# An antibody Fv against a Streptomyces BON domain-containing protein

The surface this antibody covers is made of two helical stretches and the loop residues beside them, a mix of exposed hydrophobic side chains, small polar groups and charges. It belongs to a BON domain-containing protein from Streptomyces, and the sequence used here may be just one domain of it.

Target sequence: MPEGMLQGIVSRADLLKVFLRPDEDIEEEVRRTVVAYLFPAFSHAIHVNVHEGVVTLRGHVRDTSLVSVAVRLVRAVEGVVDVEPHLTGESTPPTSPESM

Starting Fv: VH: EVQLVESGAEVKKPGASVKVSCKASGYTGIVDLTHWVRQAPGQRLEWMGWIDPESGNTKYSQKFQDRVTITRDTSASTAYMELSSLRSEDTAIYYCARAQLFLPRGQIYFSPFGMQYWGQGTLVTVSS VL: QSALTQPASVSGSPGQSITISCTGTSSDIGGYNYVSWFQQHPGKAPKLMLYDVSKRPSGVSSRFSGSKSGNTASLTISGLQAEDEADYYCSSLAEGNRVVFGGGTKLTVL

Predicted starting complex, target first:
Amino acid sequence: MPEGMLQGIVSRADLLKVFLRPDEDIEEEVRRTVVAYLFPAFSHAIHVNVHEGVVTLRGHVRDTSLVSVAVRLVRAVEGVVDVEPHLTGESTPPTSPESM
Amino acid sequence: EVQLVESGAEVKKPGASVKVSCKASGYTGIVDLTHWVRQAPGQRLEWMGWIDPESGNTKYSQKFQDRVTITRDTSASTAYMELSSLRSEDTAIYYCARAQLFLPRGQIYFSPFGMQYWGQGTLVTVSS
Amino acid sequence: QSALTQPASVSGSPGQSITISCTGTSSDIGGYNYVSWFQQHPGKAPKLMLYDVSKRPSGVSSRFSGSKSGNTASLTISGLQAEDEADYYCSSLAEGNRVVFGGGTKLTVL
Repeated sequence: MPEGMLQGIVSRADLLKVFLRPDEDIEEEVRRTVVAYLFPAFSHAIHVNVHEGVVTLRGHVRDTSLVSVAVRLVRAVEGVVDVEPHLTGESTPPTSPESM
Repeated sequence: EVQLVESGAEVKKPGASVKVSCKASGYTGIVDLTHWVRQAPGQRLEWMGWIDPESGNTKYSQKFQDRVTITRDTSASTAYMELSSLRSEDTAIYYCARAQLFLPRGQIYFSPFGMQYWGQGTLVTVSS
Repeated sequence: QSALTQPASVSGSPGQSITISCTGTSSDIGGYNYVSWFQQHPGKAPKLMLYDVSKRPSGVSSRFSGSKSGNTASLTISGLQAEDEADYYCSSLAEGNRVVFGGGTKLTVL
């Protein structure tokens, strides 16, 4: 008798895992494709946590000007439900030209 | 099809300001940074700055930061670059550029600094 | 700030391969993998040939390839053709999330 993968009835929990992308897979993709891409000098200093598809980005970066781009990219990753950015910059005066 | 359309050529006197517009159309995904790059006749490309059209965040070249202001109108899908205190050496073609790449089935692969799409360029002439 | 350093000109014969260098510092090319290359024919806007060091946009010939080592990026054009005659610019992300261009290289196909 063939081993029962044929009628190996996928449990209800197993089906949910197929339809719900594992948090670990989301975290790895966000770290590799968003954090390393946008913040290469800080990629090891930015913590990515994923819980039930909610991605938290936490840490300090030198310049927060690309954080909004990072949030949009993370939101586009398959399985992401929401993004909570907690990335803060170093305390420095504004560098905007308007502050001349 | 992705298009960036800039405003028409301008003639200005020294000391004036100029504001160039860049209207984007045909984008169907994540909106990326809008860059401004200029090129004086026979000269190299010079990066002036970028704006994130969703947040309004900007970065400017150190050369231009005292005279350039980049803004946007999200409802019009338009970015603007204003250069003040014009001098004759500001005579140049001013380009806007954006990076936005879509891969099959809506997966986004893009480089914010790739500058794949360019406007047609706006000639600004500064003369007395 | 300071432009990336490119040779002022490079020449080659049809069918040859040529390489254009683009040298910066650890604050730009050496610290980031956001190097782009642009081709510009007279009177036209620049065209993106490579991004992220070595990636080609759709529609760009595989004759164009890119690499970097340390603070120097390279554009290689194999099988030179007459239409490759143009100005070529590199650009890189720099510290502070700014962009810097190279000074440009005129490629002549002899």

Numbering runs sequentially along each chain and follows no antibody scheme. Every structure here, and the effect of every mutation, is inferred from computation rather than measured.

In the starting model, target Arg72 forms salt bridges with VH Asp52 and VH Glu54 and a hydrogen bond with the backbone of VH Val31, while VH Ile30 lies across target Arg72, Leu73 and Ala76. VH Trp50 and VL Asn97 meet target Ser65 and Leu66, and VH Lys59 pairs with target Asp63. On the other helical stretch, target Tyr37 is held by VL Tyr34 and VL Asp52.

## CDR-H2 and the flanking loops

The first design carries VH D52R and is far less likely to bind than the start, by the model. The aspartate in CDR-H2 pairs with target Arg72, and with arginine in its place the complex has no reliable pose. The likely reason is that a longer, positive side chain now faces another positive charge. The aspartate stays.

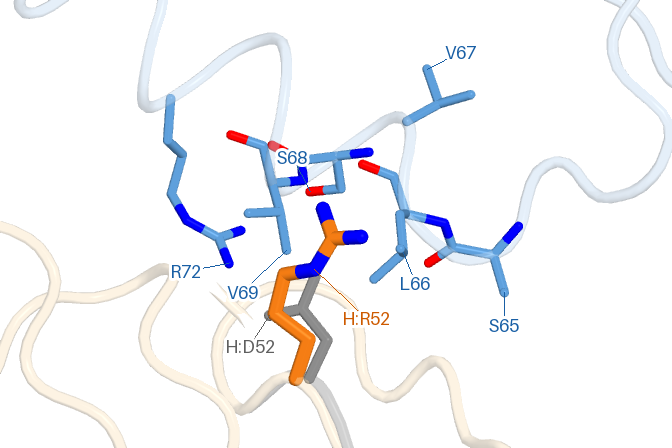
VH D52R laid onto the earlier pose near target Ser68, Val69 and Arg72, with the old side chain gray, the new one orange and target residues blue. Throughout, dashed lines are the polar contacts of just the one model drawn; the text counts only contacts that most of the models share.

VL D52Y, in CDR-L2, leaves predicted binding about where it was. This aspartate both hydrogen-bonds to target Tyr37 and rests against it, whereas the tyrosine keeps only the packing. Either the bond is worth little or the larger ring makes up for it, and the mutation is not kept.

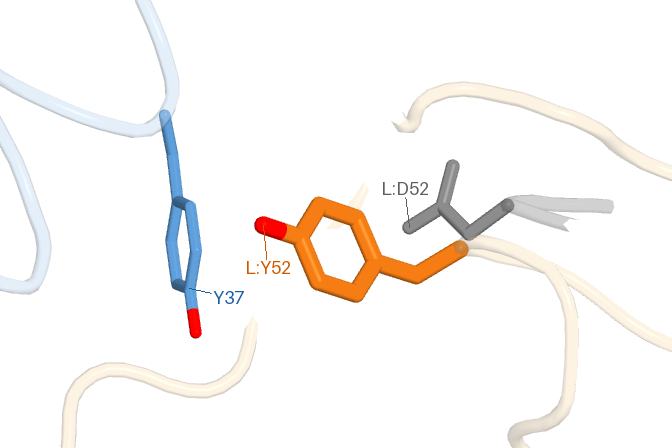
VL D52Y beside target Tyr37.

The calculation is indifferent to VH S55Q in CDR-H2. Serine only grazes target Ser68, while glutamine is long enough to lie against it, and VH Leu33 picks up a contact with target Val69. The added contact brings no evident benefit, so the starting Fv remains the best design so far.

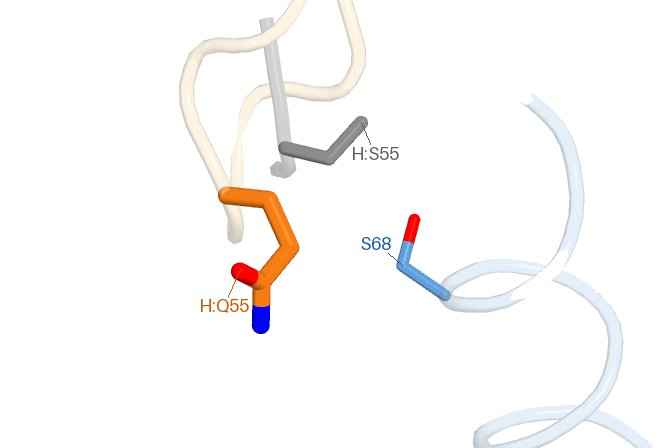
VH S55Q beside target Ser68.

With VH I30S in CDR-H1, the design is about as likely to bind as the start, by the model. Isoleucine covers target Arg72, Leu73 and Ala76, and serine manages only a light touch on that arginine. One might expect a penalty for uncovering a hydrophobic patch, but this side chain seems to matter less than its contacts suggest. With nothing gained, isoleucine is retained.

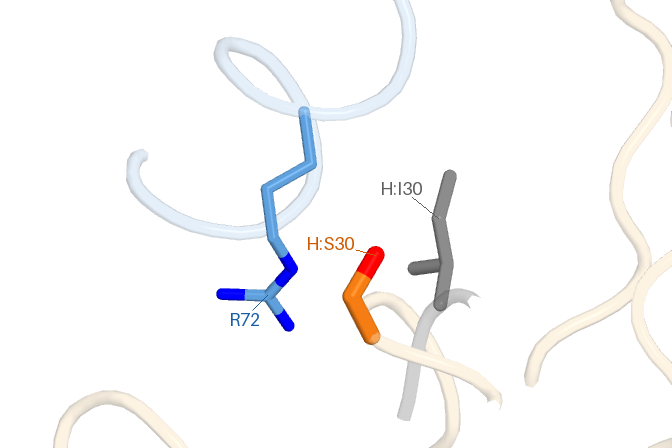
VH I30S near target Arg72, with the old binder laid onto the new pose.

VH S55A gives a better predicted binder and becomes the best design so far. Alanine, like serine, hardly reaches target Ser68, but the pose shifts and VH Leu33 comes to rest on target Val69. That contact also appears with glutamine, to no advantage, so it cannot be the whole explanation. Perhaps a small side chain without a hydroxyl lets CDR-H2 settle more comfortably against the helix.

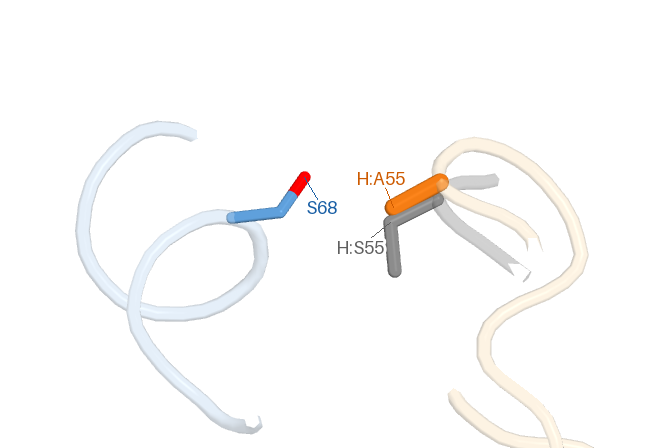
VH S55A beside target Ser68.

At the same position, VH A55E is disfavored by the calculation. Glutamate makes fuller contact with target Ser68 than alanine does, but it also brings another negative charge to a loop that already holds VH Asp52 and VH Glu54. Crowding or partly burying that charge may cost more than the packing returns. Alanine is carried forward.

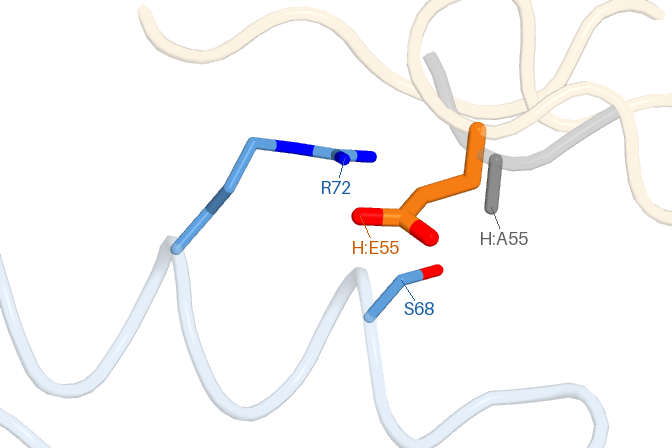
VH A55E with target Ser68 and Arg72.

## Around target Val69, Arg72 and Leu73

VH L101I, in CDR-H3, makes no real difference to predicted binding. Both isomers sit against target Leu73, although the contact between VH Leu33 and target Val69 drops away. This hydrophobic spot appears to accept either branching pattern, and leucine stays.

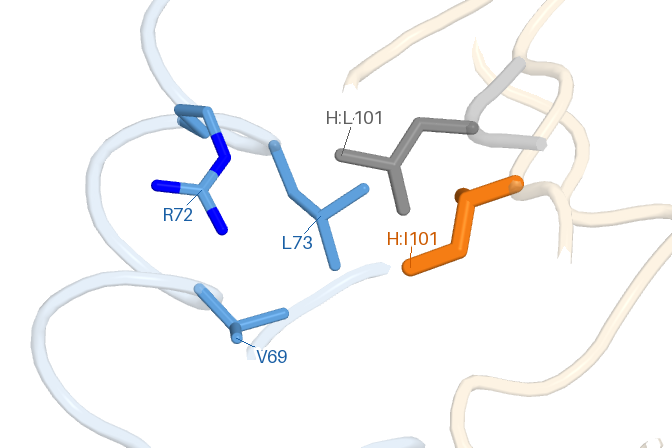
VH L101I with target Val69, Arg72 and Leu73.

The design with VH D52N is a far poorer predicted binder than the best design so far, and is dropped. Where aspartate forms its salt bridge with target Arg72, asparagine leaves the model unable to place the antibody with confidence. The two side chains are nearly the same size and shape, which points to the negative charge as the property that matters.

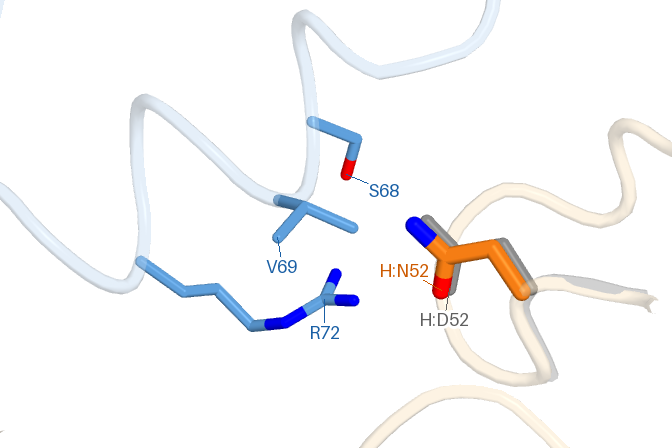
VH D52N laid onto the earlier pose, with target Ser68, Val69 and Arg72.

The calculation strongly disfavors VH L33Y in CDR-H1. Leucine lies against target Val69, and the tyrosine design has no dependable pose from which to read new contacts. A plausible inference is that a rigid ring with a polar tip does not fit the space over that valine. Leucine is kept.

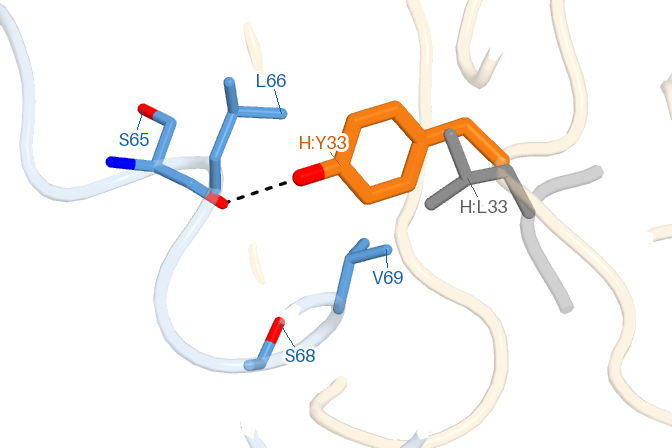
VH L33Y with target Ser65, Leu66, Ser68 and Val69.

## CDR-L3 and the charged contacts

VL A94I, in CDR-L3, makes the antibody more likely to bind, by the model, and joins VH S55A in the best design so far. Neither alanine nor isoleucine has a persistent contact with the target, and VH Leu33 loses its contact with target Val69, so the contacts do not explain the gain. The larger, branched side chain might steady its own loop, though that is conjecture.

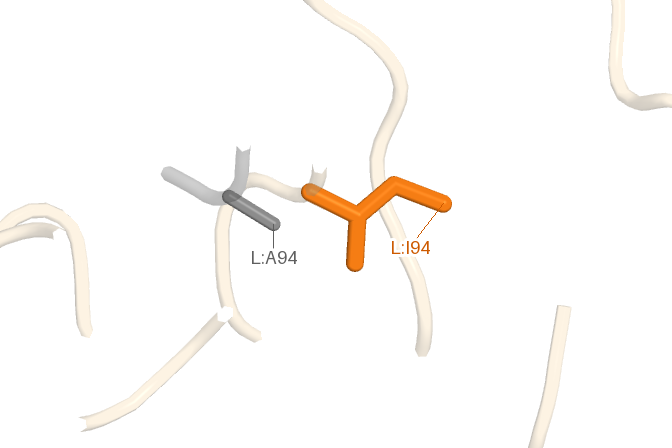
VL A94I, with no target residue close enough to be drawn.

VH R105K in CDR-H3 is neither favored nor disfavored by the calculation. Arginine just brushes target Glu78, and lysine has no lasting partner. Elsewhere, VH Asp52 loses a hydrogen bond that it makes to target Ser68 in the best design so far. Neither interaction seems to carry much weight, and the arginine remains.

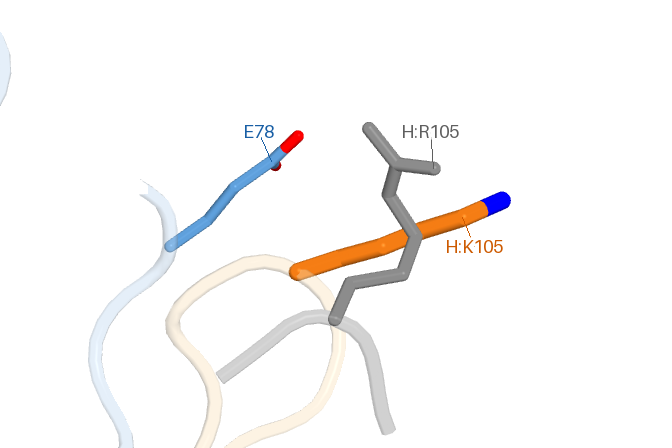
VH R105K near target Glu78.

With VH D52W, the model finds binding far less likely. Aspartate offers both the salt bridge to target Arg72 and the hydrogen bond to target Ser68, while the tryptophan design cannot be placed reliably and is discarded. Bulk may add to the trouble, but what arginine, asparagine and tryptophan all lack is the carboxylate.

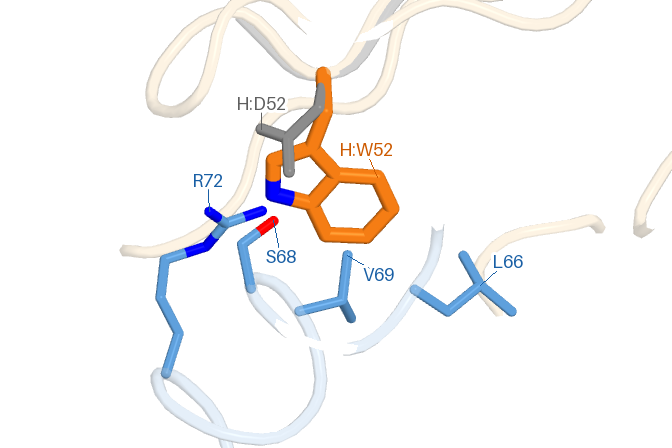
VH D52W laid onto the earlier pose, with target Leu66, Ser68, Val69 and Arg72.

VL E95D, in CDR-L3, yields a poorer predicted binder. Glutamate reaches target Arg62 in a loop and forms a salt bridge, whereas aspartate, one methylene shorter, scarcely meets it. The charge is unchanged, so reach is the probable difference, and glutamate is retained.

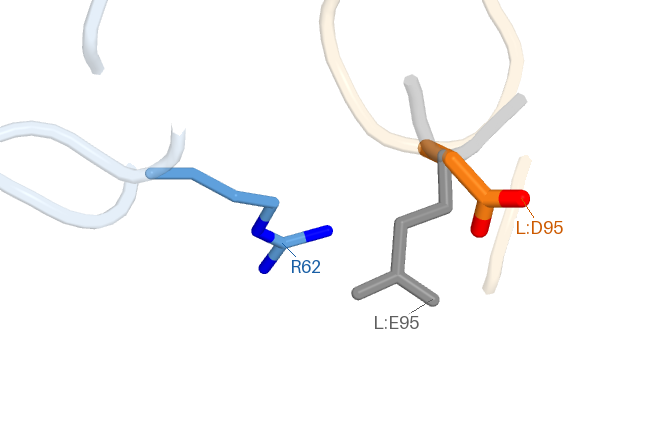
VL E95D beside target Arg62.

## CDR-H3 and the surface around target Tyr37

The design carrying VH L101P is less likely to bind, by the model, and is set aside. Proline gives up leucine's contact with target Leu73, and VH Ile30 comes away from that residue too. VH Phe110 gains a backbone hydrogen bond to target Tyr37 and packing against target Tyr37 and Leu38, evidently without making up the loss. Since isoleucine is tolerated here, the position seems to need an aliphatic side chain that reaches the helix, although proline may also distort the loop.

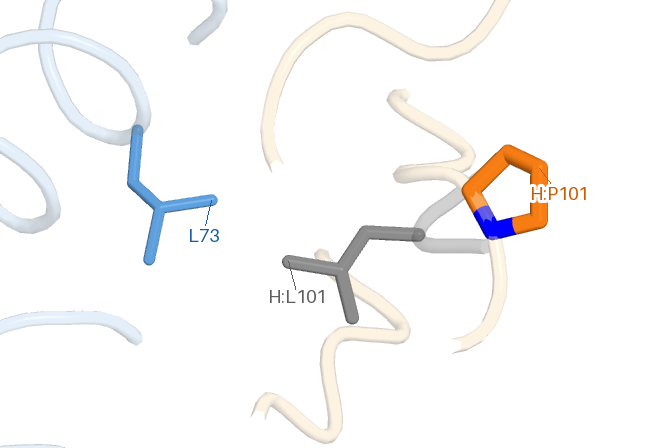
VH L101P near target Leu73.

VH P104S, further along CDR-H3, is favored by the calculation and is added to the best design so far. Neither proline nor serine holds a steady contact with the target, and the changes appear elsewhere. The backbone of VH Gly106 now hydrogen-bonds to target Arg32, that of VH Phe110 bonds to target Tyr37, and VH Val31 leans on target Arg72. Removing the proline ring may free the loop to turn its backbone toward the target.

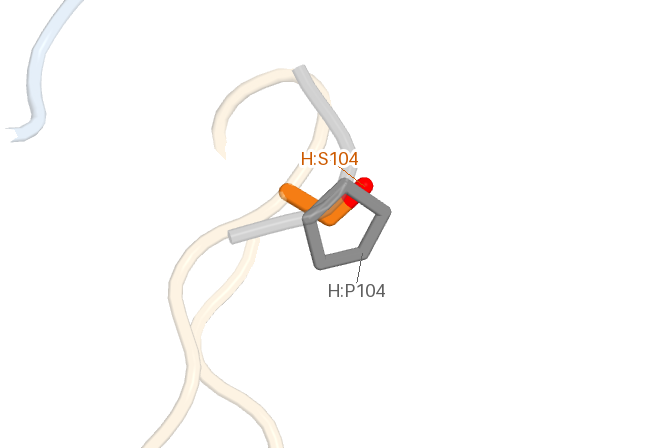
VH P104S, with no target residue near enough to be shown.

Predicted binding holds level with VH P112Q. This CDR-H3 proline sits against target Tyr37, while glutamine only skims target Tyr37, Leu38 and Leu66. VH Glu54 meanwhile regains the salt bridge to target Arg72 seen at the start, which may offset the looser packing. The proline stays.

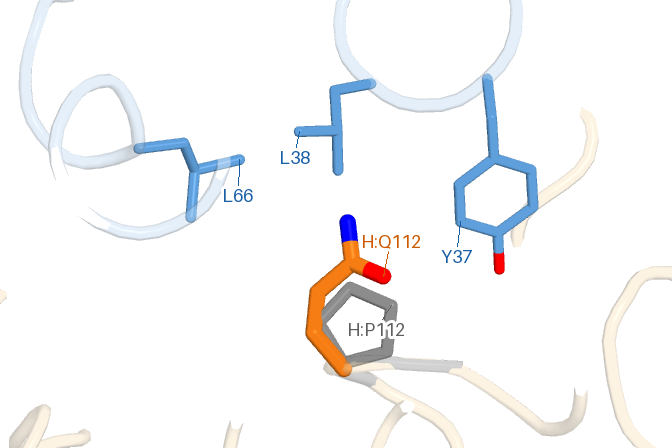
VH P112Q with target Tyr37, Leu38 and Leu66, the old binder laid onto the new pose.

VL D52F gives neither a better nor a poorer predicted binder, and is not adopted. Like tyrosine earlier, phenylalanine keeps the packing against target Tyr37 and loses the hydrogen bond. VH Ile108 gains contacts with target Thr33 and Val34, and VH Val31 trades its contact with target Val69 for a backbone hydrogen bond to target Arg72. VH Asp52 loses its bond to target Ser68, and VH Pro112 leaves target Tyr37. These exchanges appear to balance out.

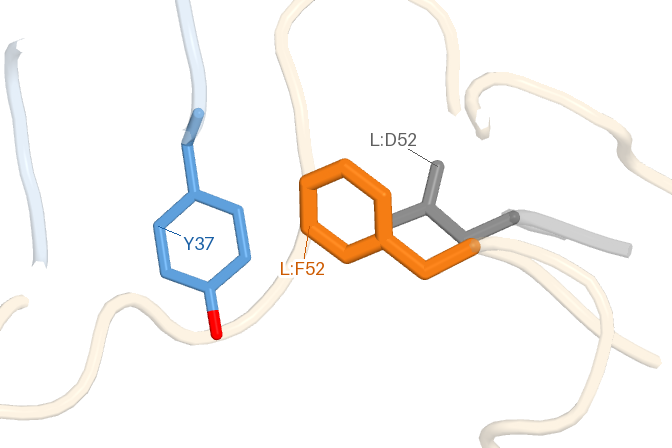
VL D52F beside target Tyr37.

VH F113Y, in CDR-H3, leaves the design about as likely to bind as before, by the model. Phenylalanine rests on target Leu66, and tyrosine makes only glancing contact with it. The added hydroxyl seems to offer nothing beside a hydrophobic partner, and phenylalanine is kept.

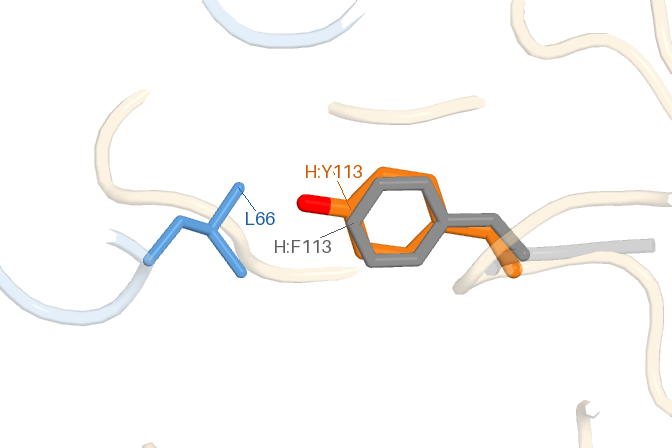
VH F113Y beside target Leu66.

## The interface as a whole

The best design overall carries VH S55A/P104S and VL A94I. It is a far better predicted binder than the start, with a confidently modelled interface.

Final Fv: VH: EVQLVESGAEVKKPGASVKVSCKASGYTGIVDLTHWVRQAPGQRLEWMGWIDPEAGNTKYSQKFQDRVTITRDTSASTAYMELSSLRSEDTAIYYCARAQLFLSRGQIYFSPFGMQYWGQGTLVTVSS VL: QSALTQPASVSGSPGQSITISCTGTSSDIGGYNYVSWFQQHPGKAPKLMLYDVSKRPSGVSSRFSGSKSGNTASLTISGLQAEDEADYYCSSLIEGNRVVFGGGTKLTVL

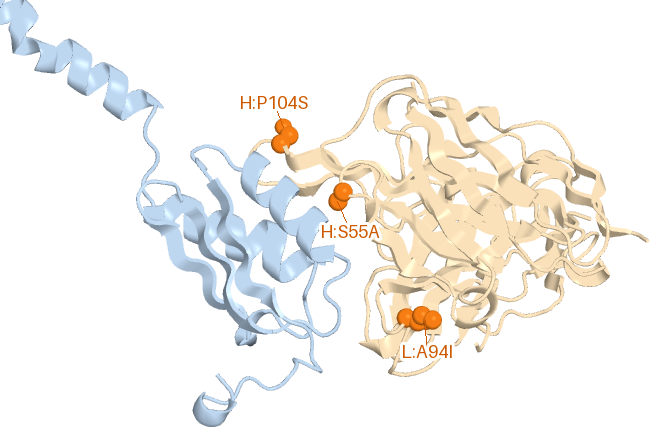
The final complex, with the target pale blue, the binder pale orange and the side chains that differ from the start as orange spheres.

Above all, the predictions favor a carboxylate at VH 52, facing target Arg72, since every replacement tried for that aspartate brings a large loss. They also favor glutamate over the shorter aspartate at VL 95, near target Arg62, although that salt bridge is not a steady feature of the final model. On the hydrophobic face of the helix they prefer leucine or isoleucine to proline at VH 101, against target Leu73, and strongly prefer leucine to tyrosine at VH 33, near target Val69.

Target Tyr37 is surrounded by CDR-H3, VL Tyr34 and VL Asp52, and this region looks more forgiving: VL 52 accepts an aromatic ring and VH 112 accepts glutamine. VH Trp50, VH Asn57, VH Lys59 and VL Asn97 cover the stretch from target Asp63 to Ser68, but their importance is untested.

The predicted gains come from positions with little or no direct contact: alanine at VH 55, isoleucine at VL 94 and serine at VH 104, which probably act through loop shape or seating. The calculations thus favor keeping the acidic partners of target Arg72 and Arg62 and the aliphatic contact from VH 101 while adjusting the loops around them, and avoiding a lost charge at VH 52, an added negative one at VH 55 or a bulky ring at VH 33.